# Editing a nanobody against a biotin carboxyl carrier protein

Our target was the biotin carboxyl carrier protein subunit of an acetyl-CoA carboxylase from Actinomycetes.

Target sequence: MTAPMQGTVVKVAVEEGQQVSSGDLIAVLEAMKMENPVTAHKDGTITGLAVEPGAAVTQGTVLAEIKD

Starting nanobody, numbered sequentially along the chain: QVQLVQSGGGLVQAGGSLRLSCAASVRDFSILFLGWYRQAPGKQRELVADIAKHGRAEYADSGKGRFTISRDNAKNTVYLQMNRLKPEDTAVYYCHALYESGGLESAWGQGTQVTVSS

The two are predicted to dock like this:
């Protein structure tokens, strides 16, 4: 799971090792004065969670992995 | 769409404790975050704590170690336990919900005054 755009992470909705389903919220980014949801692209387990609230990201920054 | 009703708050001596409660008007699983913000006179509203649906909690440094957030998903209710209160904690406290309703939306509670006397 990567950031779709440059912005700041304002909320993180998941923890390392958490099970998620496709469409579940992973994080909220603030970009261009708007809050943008980042959602899971598939079912799986959150691994390598790499961001916390306040983190600055760019397009393509890895936020977490989802393992089957 | 989501209405938030707050209770708790009031006047307390420094070193004391208060528990704030906030109940959402709907009981569903679309509420992604419940949390608490506060605003002192002349200051910007700031996050105090929030808690995700699956239990991840975040705390601002100002209350870390003294405040505990919890939520009851069956009741869509969030609580803030505030211990060892200081005069600097004096503010209006607002409940906040981030939820899905055809998109990502916010709701705010009415606000409750917390006053900590020295």
């Amino acid at each position: 799971m990567t950031a779709p755009m440059q912005g700041t992470v304002v909320k993180v909705a998941v923890e390392e090792g958490q099970q998620v389903s496709s469409g579940d919220l992973i994080a909220v980014l603030e970009a261009m004065k708007m809050e943008n949801p980042v959602t899971a692209h598939k079912d799986g387990t959150i691994t390598g969670l790499a961001v916390e609230p306040g983190a600055a990201v760019t397009q393509g920054t890895v936020l977490a992995e989802i393992k089957d | 769409q989501v209405q938030l009703v707050q209770s708790g708050g009031g006047l307390v001596q420094a070193g004391g404790s208060l528990r704030l409660s906030c109940a959402a008007s709907v009981r569903d699983f679309s509420i992604l975050f419940l949390g608490w913000y506060r605003q002192a006179p002349g200051k910007q509203r700031e996050l105090v704590a929030d808690i995700a649906k699956h239990g991840r909690a975040e705390y601002a440094d100002s209350g870390k170690g003294r405040f505990t957030i919890s939520r009851d998903n069956a009741k869509n209710t969030v609580y803030l336990q505030m211990n060892r209160l200081k005069p600097e904690d004096t503010a209006v406290y607002y409940c906040h919900a981030l939820y899905e309703s055809g998109g990502l939306e916010s709701a705010w509670g009415q606000g409750t005054q917390v006053t900590v006397s020295s």

Every structure and every effect on binding here came from a computer prediction, and none was measured.

## Leu32→Asp

We begin in the binder's CDR1, with Leu32→Asp. The starting design had no reliable pose on the target, so we cannot say what the leucine touched.

This mutant ranked better and became the incumbent, our best design so far. It settled into a pose with Asp32 against the target's Leu25. That is an unlikely partner for a carboxylate, so the contact hardly explains the gain, although a small polar residue may have suited the loop.

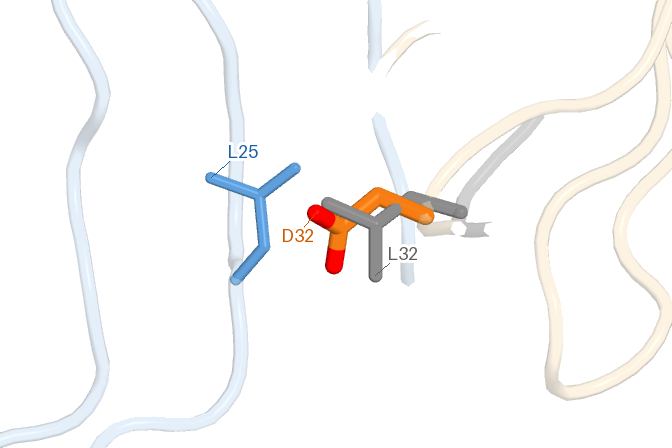
Leu32→Asp beside the target's Leu25, with the old side chain in gray, the new one in orange and target residues in blue. Here and below, any dashes link polar atoms that lie close in one sampled model; the text counts only contacts that most of the models share.

## Asp32→Phe

At the same position, Asp32→Phe put an aromatic ring where the aspartate had met the target's Leu25.

Predicted affinity was far lower, and Asp32 stayed. No dependable pose remained. A hydrophobic partner for leucine sounds sensible, but with both leucine and phenylalanine faring worse than aspartate, this position seemed to prefer something smaller or more polar.

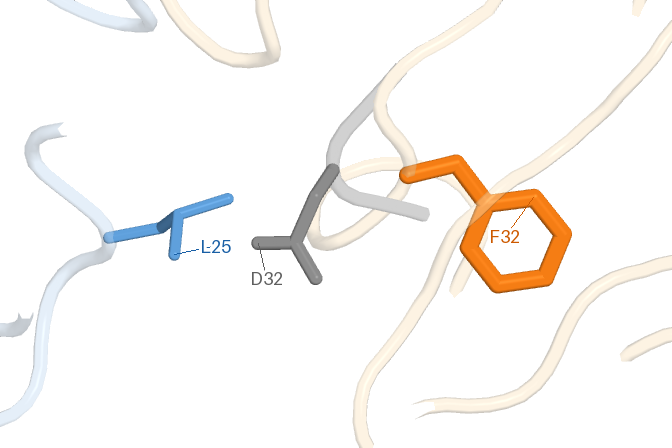
Asp32→Phe, overlaid on the incumbent's pose, with the target's Leu25.

## Leu104→His

Now to CDR3, where the binder's Leu104 lay against the target's Val28, Glu35 and Pro37. The edit was Leu104→His.

The mutant ranked far worse and was dropped. It could no longer be placed on the target with confidence. Valine and proline offer nonpolar surfaces, which a flat, polar imidazole probably covered less well than leucine.

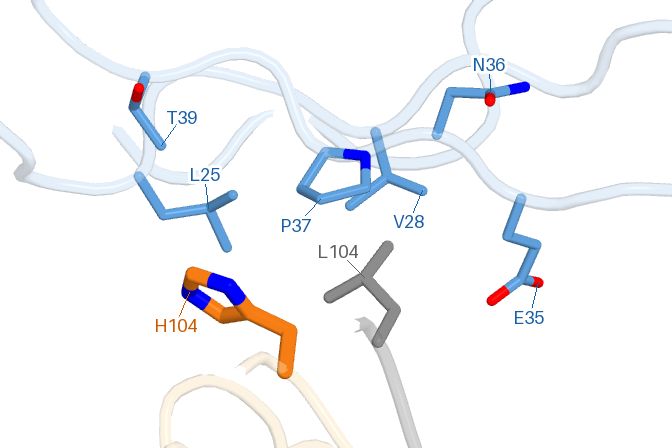
Leu104→His, with target residues including Val28, Glu35 and Pro37.

## His54→Gly

In CDR2, His54→Gly removed a side chain that had rested on the target's Gln18.

Predicted affinity rose, and this became the incumbent. Gly54 only grazed the target's Glu15 and Gln18, so added contact was an unlikely cause. Glycine can adopt backbone angles that other residues find costly, and it may have let the loop settle more comfortably.

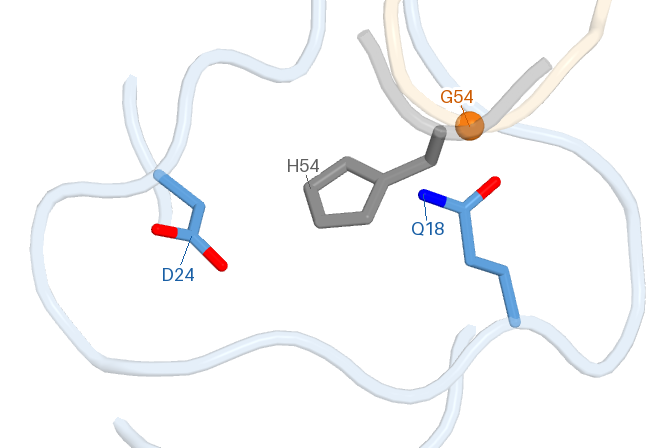
His54→Gly near the target's Gln18 and Asp24.

## Phe33→Glu and Leu98→Ile

Here two edits came together, Phe33→Glu in CDR1 and Leu98→Ile in CDR3. The phenylalanine had covered the target's Lys11, Val12, Ala13 and Leu25, while the leucine also leaned on Lys11.

The pair ranked far worse, and neither edit was kept. The pose became uncertain. Putting a charge on a largely nonpolar patch could have been costly, even with a lysine nearby, but we cannot separate that from the change in branching at position 98.

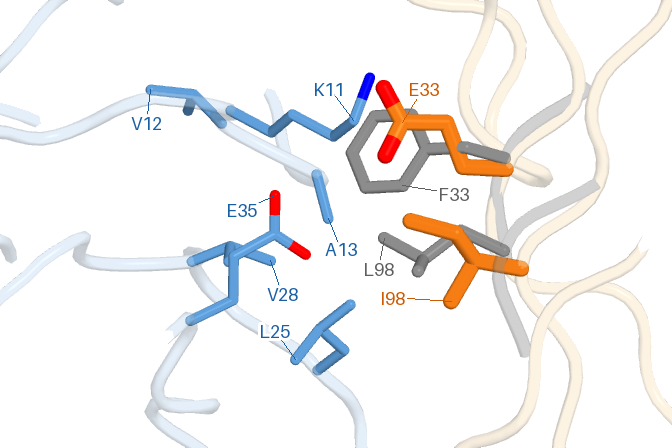
Phe33→Glu and Leu98→Ile, overlaid on the incumbent's pose, with target residues including Lys11, Val12, Ala13 and Leu25.

## Arg56→Ile and Leu104→Ile

This mutant combined Arg56→Ile with Leu104→Ile. In CDR2, Arg56 had lain along the target's Val12 and Glu15 and hydrogen-bonded to the backbone of Val14. Leu104 had covered the target's Val28, Glu35 and Pro37.

Predicted affinity fell steeply, so the incumbent stood. No trustworthy pose emerged. An isoleucine side chain cannot make arginine's hydrogen bond, and it branches closer to the backbone than leucine does. Either edit could have done the damage.

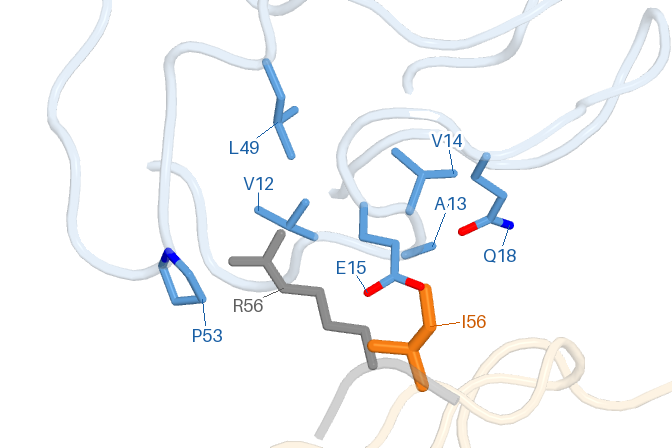
Arg56→Ile, with target residues including Val12, Val14 and Glu15.

## Arg56→Trp

Arg56→Trp changed that arginine alone, the residue that touched the target's Val12 and Glu15 and bonded to the Val14 backbone.

It ranked far worse and was set aside, again without a reliable pose. Tryptophan does carry a hydrogen-bond donor, but on a rigid, uncharged ring that presumably could not stand in for a guanidinium on a flexible arm.

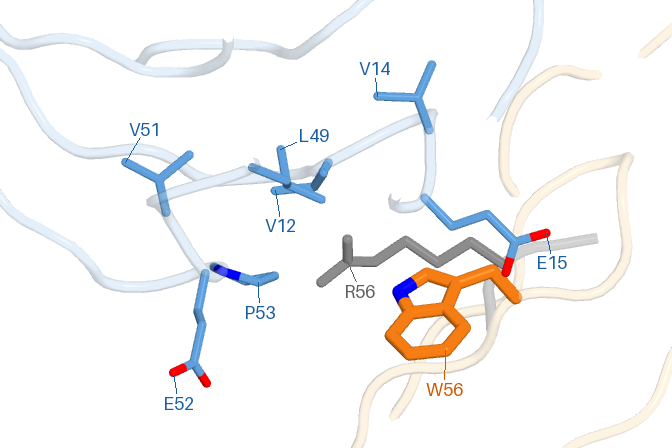
Arg56→Trp, with target residues including Val12, Val14, Glu15 and Pro53.

## Phe29→Val and Glu100→Leu

Next came Phe29→Val in CDR1 with Glu100→Leu in CDR3. Phe29 had made no consistent contact with the target, and Glu100 had only brushed the target's Leu25, Pro37 and Thr39.

Predicted affinity was higher, and both edits passed into the new incumbent. Val29 stayed clear of the target, while Leu100 packed against the target's Leu25 and Pro37. Trading a charge for a hydrocarbon beside those nonpolar residues is an appealing explanation. Still, neither edit was tried alone, and Val29 may have helped through the shape of its loop.

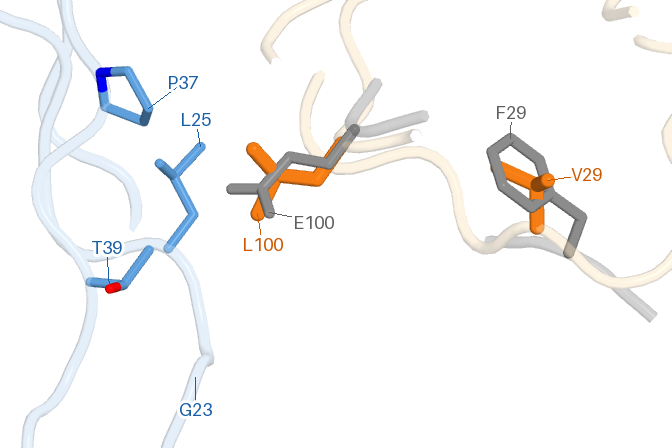
Glu100→Leu and Phe29→Val, with the target's Gly23, Leu25, Pro37 and Thr39.

## Phe33→Tyr

Phe33→Tyr added just a hydroxyl to the ring that sat on the target's Lys11, Val12, Ala13 and Leu25.

The mutant ranked far worse, and phenylalanine stayed. Tyr33 still packed against the target's Lys11, Ala13 and Leu25, and it hydrogen-bonded to the backbone of Val12 and Ala13. Meanwhile the binder's Leu100 lost touch with the target's Leu25. Notice that new hydrogen bonds did not guarantee a gain. Making room for the hydroxyl may have disturbed a close fit.

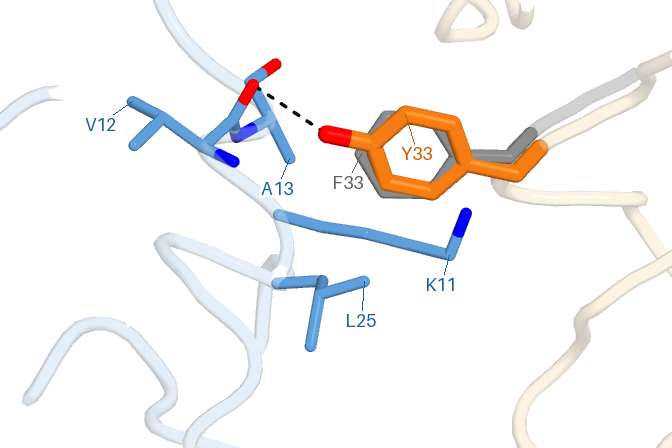
Phe33→Tyr against the target's Lys11, Val12, Ala13 and Leu25.

## Arg56→His

With Arg56→His, a short ring replaced the long side chain that met the target's Val12, Glu15 and Val14 backbone.

Predicted affinity was much lower, leaving the incumbent in place. His56 still touched the target's Glu15, but the Val12 contact and the backbone hydrogen bond were gone. Histidine probably lacked the reach.

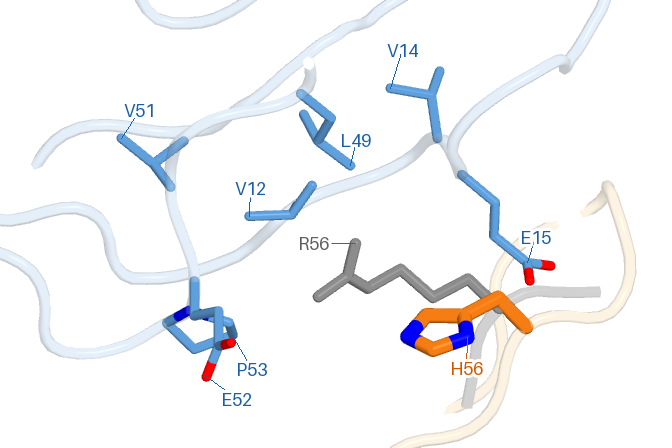
Arg56→His, with target residues including Val12, Val14 and Glu15.

## Glu105→Gln

Glu105→Gln removed a negative charge in CDR3, at a position with no lasting target contact.

The ranking was about the same, and the edit was not carried forward. Gln105 also stayed off the target, which suggested that this charge mattered little to the interface.

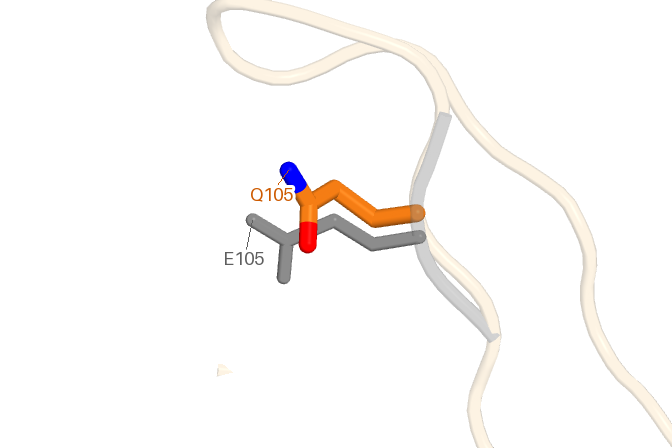
Glu105→Gln, with no target residue close enough to be drawn.

## Ala57→Ile

Ala57→Ile enlarged a CDR2 residue that had made no regular contact with the target.

Predicted affinity was essentially unchanged, so we keep Ala57. The isoleucine did not engage the target either. Elsewhere, the backbone of the binder's Arg56 gained a hydrogen bond to the target's Glu15, and the binder's Leu100 slipped off the target's Leu25. These shifts may have cancelled, or both may have been minor.

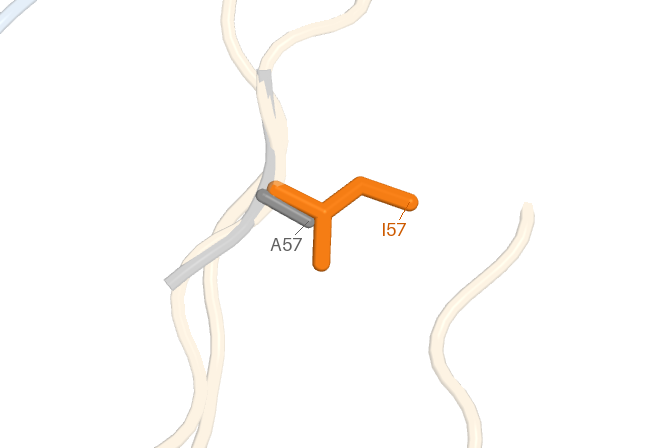
Ala57→Ile, with no target residue within drawing range.

## Phe33→Met and Leu104→Phe

Phe33→Met and Leu104→Phe each exchanged one hydrophobic side chain for another. Phe33 had covered the target's Lys11, Val12, Ala13 and Leu25, and Leu104 its Val28, Glu35 and Pro37.

This mutant ranked worse and was discarded. Phe104 kept the leucine's partners, but Met33 reached only the target's Lys11 and Ala13, and the binder's Leu100 left the target's Leu25. Methionine may have been too slender to replace the ring, though the extra bulk at 104 could also have contributed.

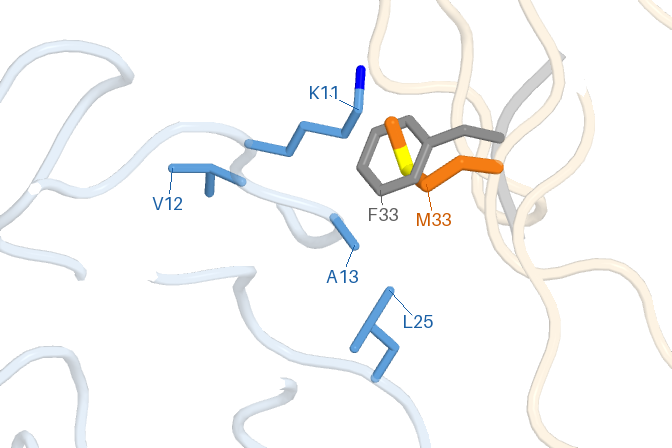
Phe33→Met beside the target's Lys11, Val12, Ala13 and Leu25.

## Leu98→Val and Leu104→Met

Both of these edits fell in CDR3. Leu98→Val shortened the residue resting on the target's Lys11, and Leu104→Met altered the one on its Val28, Glu35 and Pro37.

Predicted affinity came out lower, and both leucines stayed. Met104 met the same target residues, but Val98 scarcely reached Lys11, and the binder's Leu100 again parted from the target's Leu25. Lysine's hydrocarbon stem is a useful packing surface, and valine was perhaps too short for it. The methionine's share of the loss remained unknown.

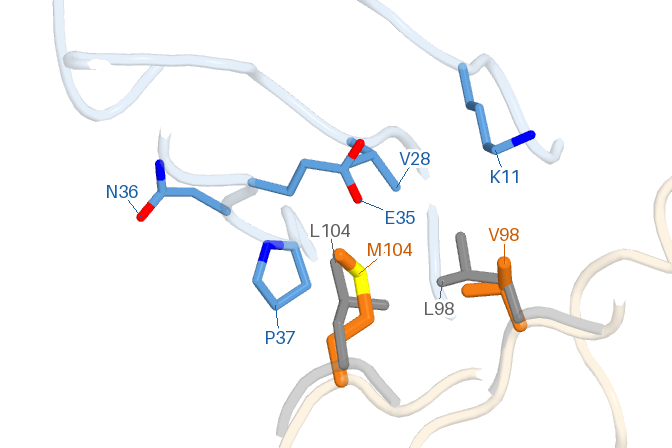
Leu104→Met and Leu98→Val, with target residues including Lys11, Val28, Glu35 and Pro37.

## Asp32→Tyr and Phe33→Trp

Asp32→Tyr and Phe33→Trp enlarged neighbors in CDR1. Asp32 had touched the target's Leu25, and Phe33 its Lys11, Val12, Ala13 and Leu25.

The result ranked far worse and was not kept. Yet Trp33 retained the phenylalanine's partners, while Tyr32 packed against the target's Asp24 and Leu25 and hydrogen-bonded to Asp24 and the Leu25 backbone. These contacts did not explain the loss. Excess bulk is one possibility, consistent with the earlier edits that enlarged either position.

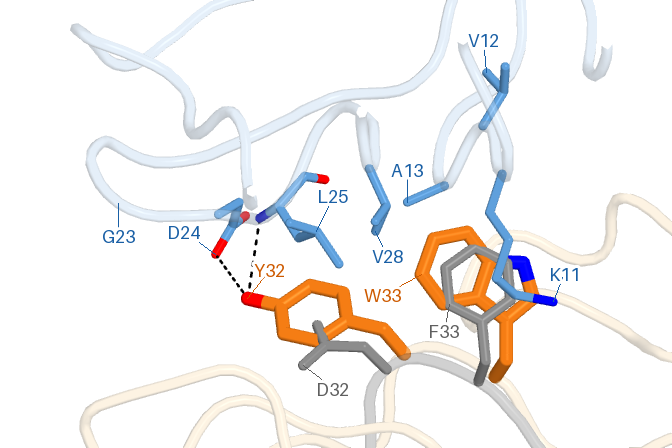
Phe33→Trp and Asp32→Tyr, with target residues including Lys11, Ala13, Asp24 and Leu25.

## Arg56→Lys and Leu98→Thr

Arg56→Lys kept the positive charge on the residue that met the target's Val12, Glu15 and Val14 backbone. With it came Leu98→Thr, at the leucine lying on the target's Lys11.

Predicted affinity dropped sharply, and the incumbent held. Lys56 retained only the contact with the target's Glu15, and Thr98 hardly touched the target's Lys11. Charge alone seemed unable to reproduce arginine's contacts, but either edit could account for the drop.

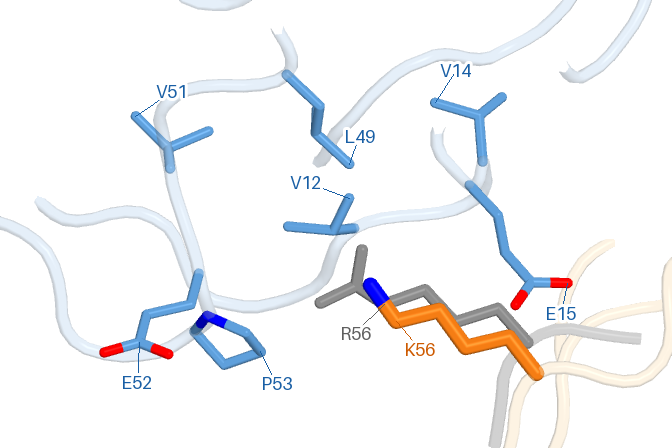
Arg56→Lys, with target residues including Val12, Val14 and Glu15.

## What the predictions favor for this target

The best design overall carried Phe29→Val, Leu32→Asp, His54→Gly and Glu100→Leu. It ranked far better than the start, although its predicted interface was only moderately confident.

Final sequence: QVQLVQSGGGLVQAGGSLRLSCAASVRDVSIDFLGWYRQAPGKQRELVADIAKGGRAEYADSGKGRFTISRDNAKNTVYLQMNRLKPEDTAVYYCHALYLSGGLESAWGQGTQVTVSS

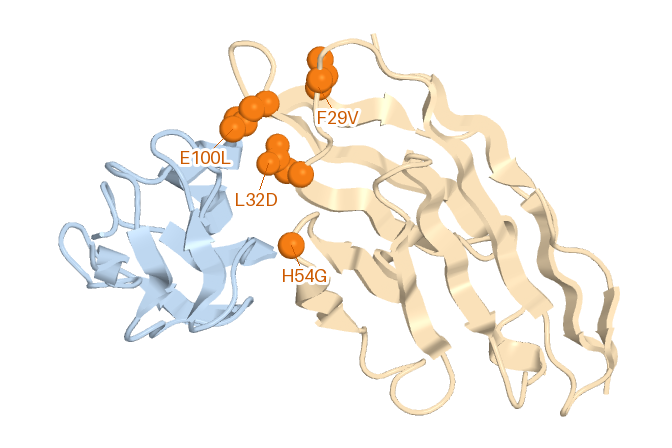
The whole final complex, with the target in pale blue, the binder in pale orange and side chains that differ from the start as orange spheres.

The predictions favored closely fitted nonpolar side chains. The binder's Phe33 covered the target's Lys11, Val12, Ala13 and Leu25. Binder leucines lay at 98 on Lys11, at 100 on Leu25 and Pro37, and at 104 on Val28, Glu35 and Pro37. Positions 98 and 100 were only edited in pairs, so their evidence was less direct.

In CDR2 they favored glycine at 54 and arginine at 56, the latter bonding to the target's Val14 backbone. In CDR1, position 32 did best with a small, polar aspartate. The binder's Asp50 formed a salt bridge with the target's Lys11, its Ala52 met the target's Ala13, and its Glu58 met the target's Pro53, but these positions were never varied. The edits at binder positions 57 and 105 made little difference.

The predictions argued against aromatic bulk at binder position 32, a polar ring at 104, and replacing Phe33 or Arg56. Designs that shortened Leu98 also ranked worse. Above all, they suggested preserving the fit of these side chains, since extra hydrogen bonds did not make up for changing them.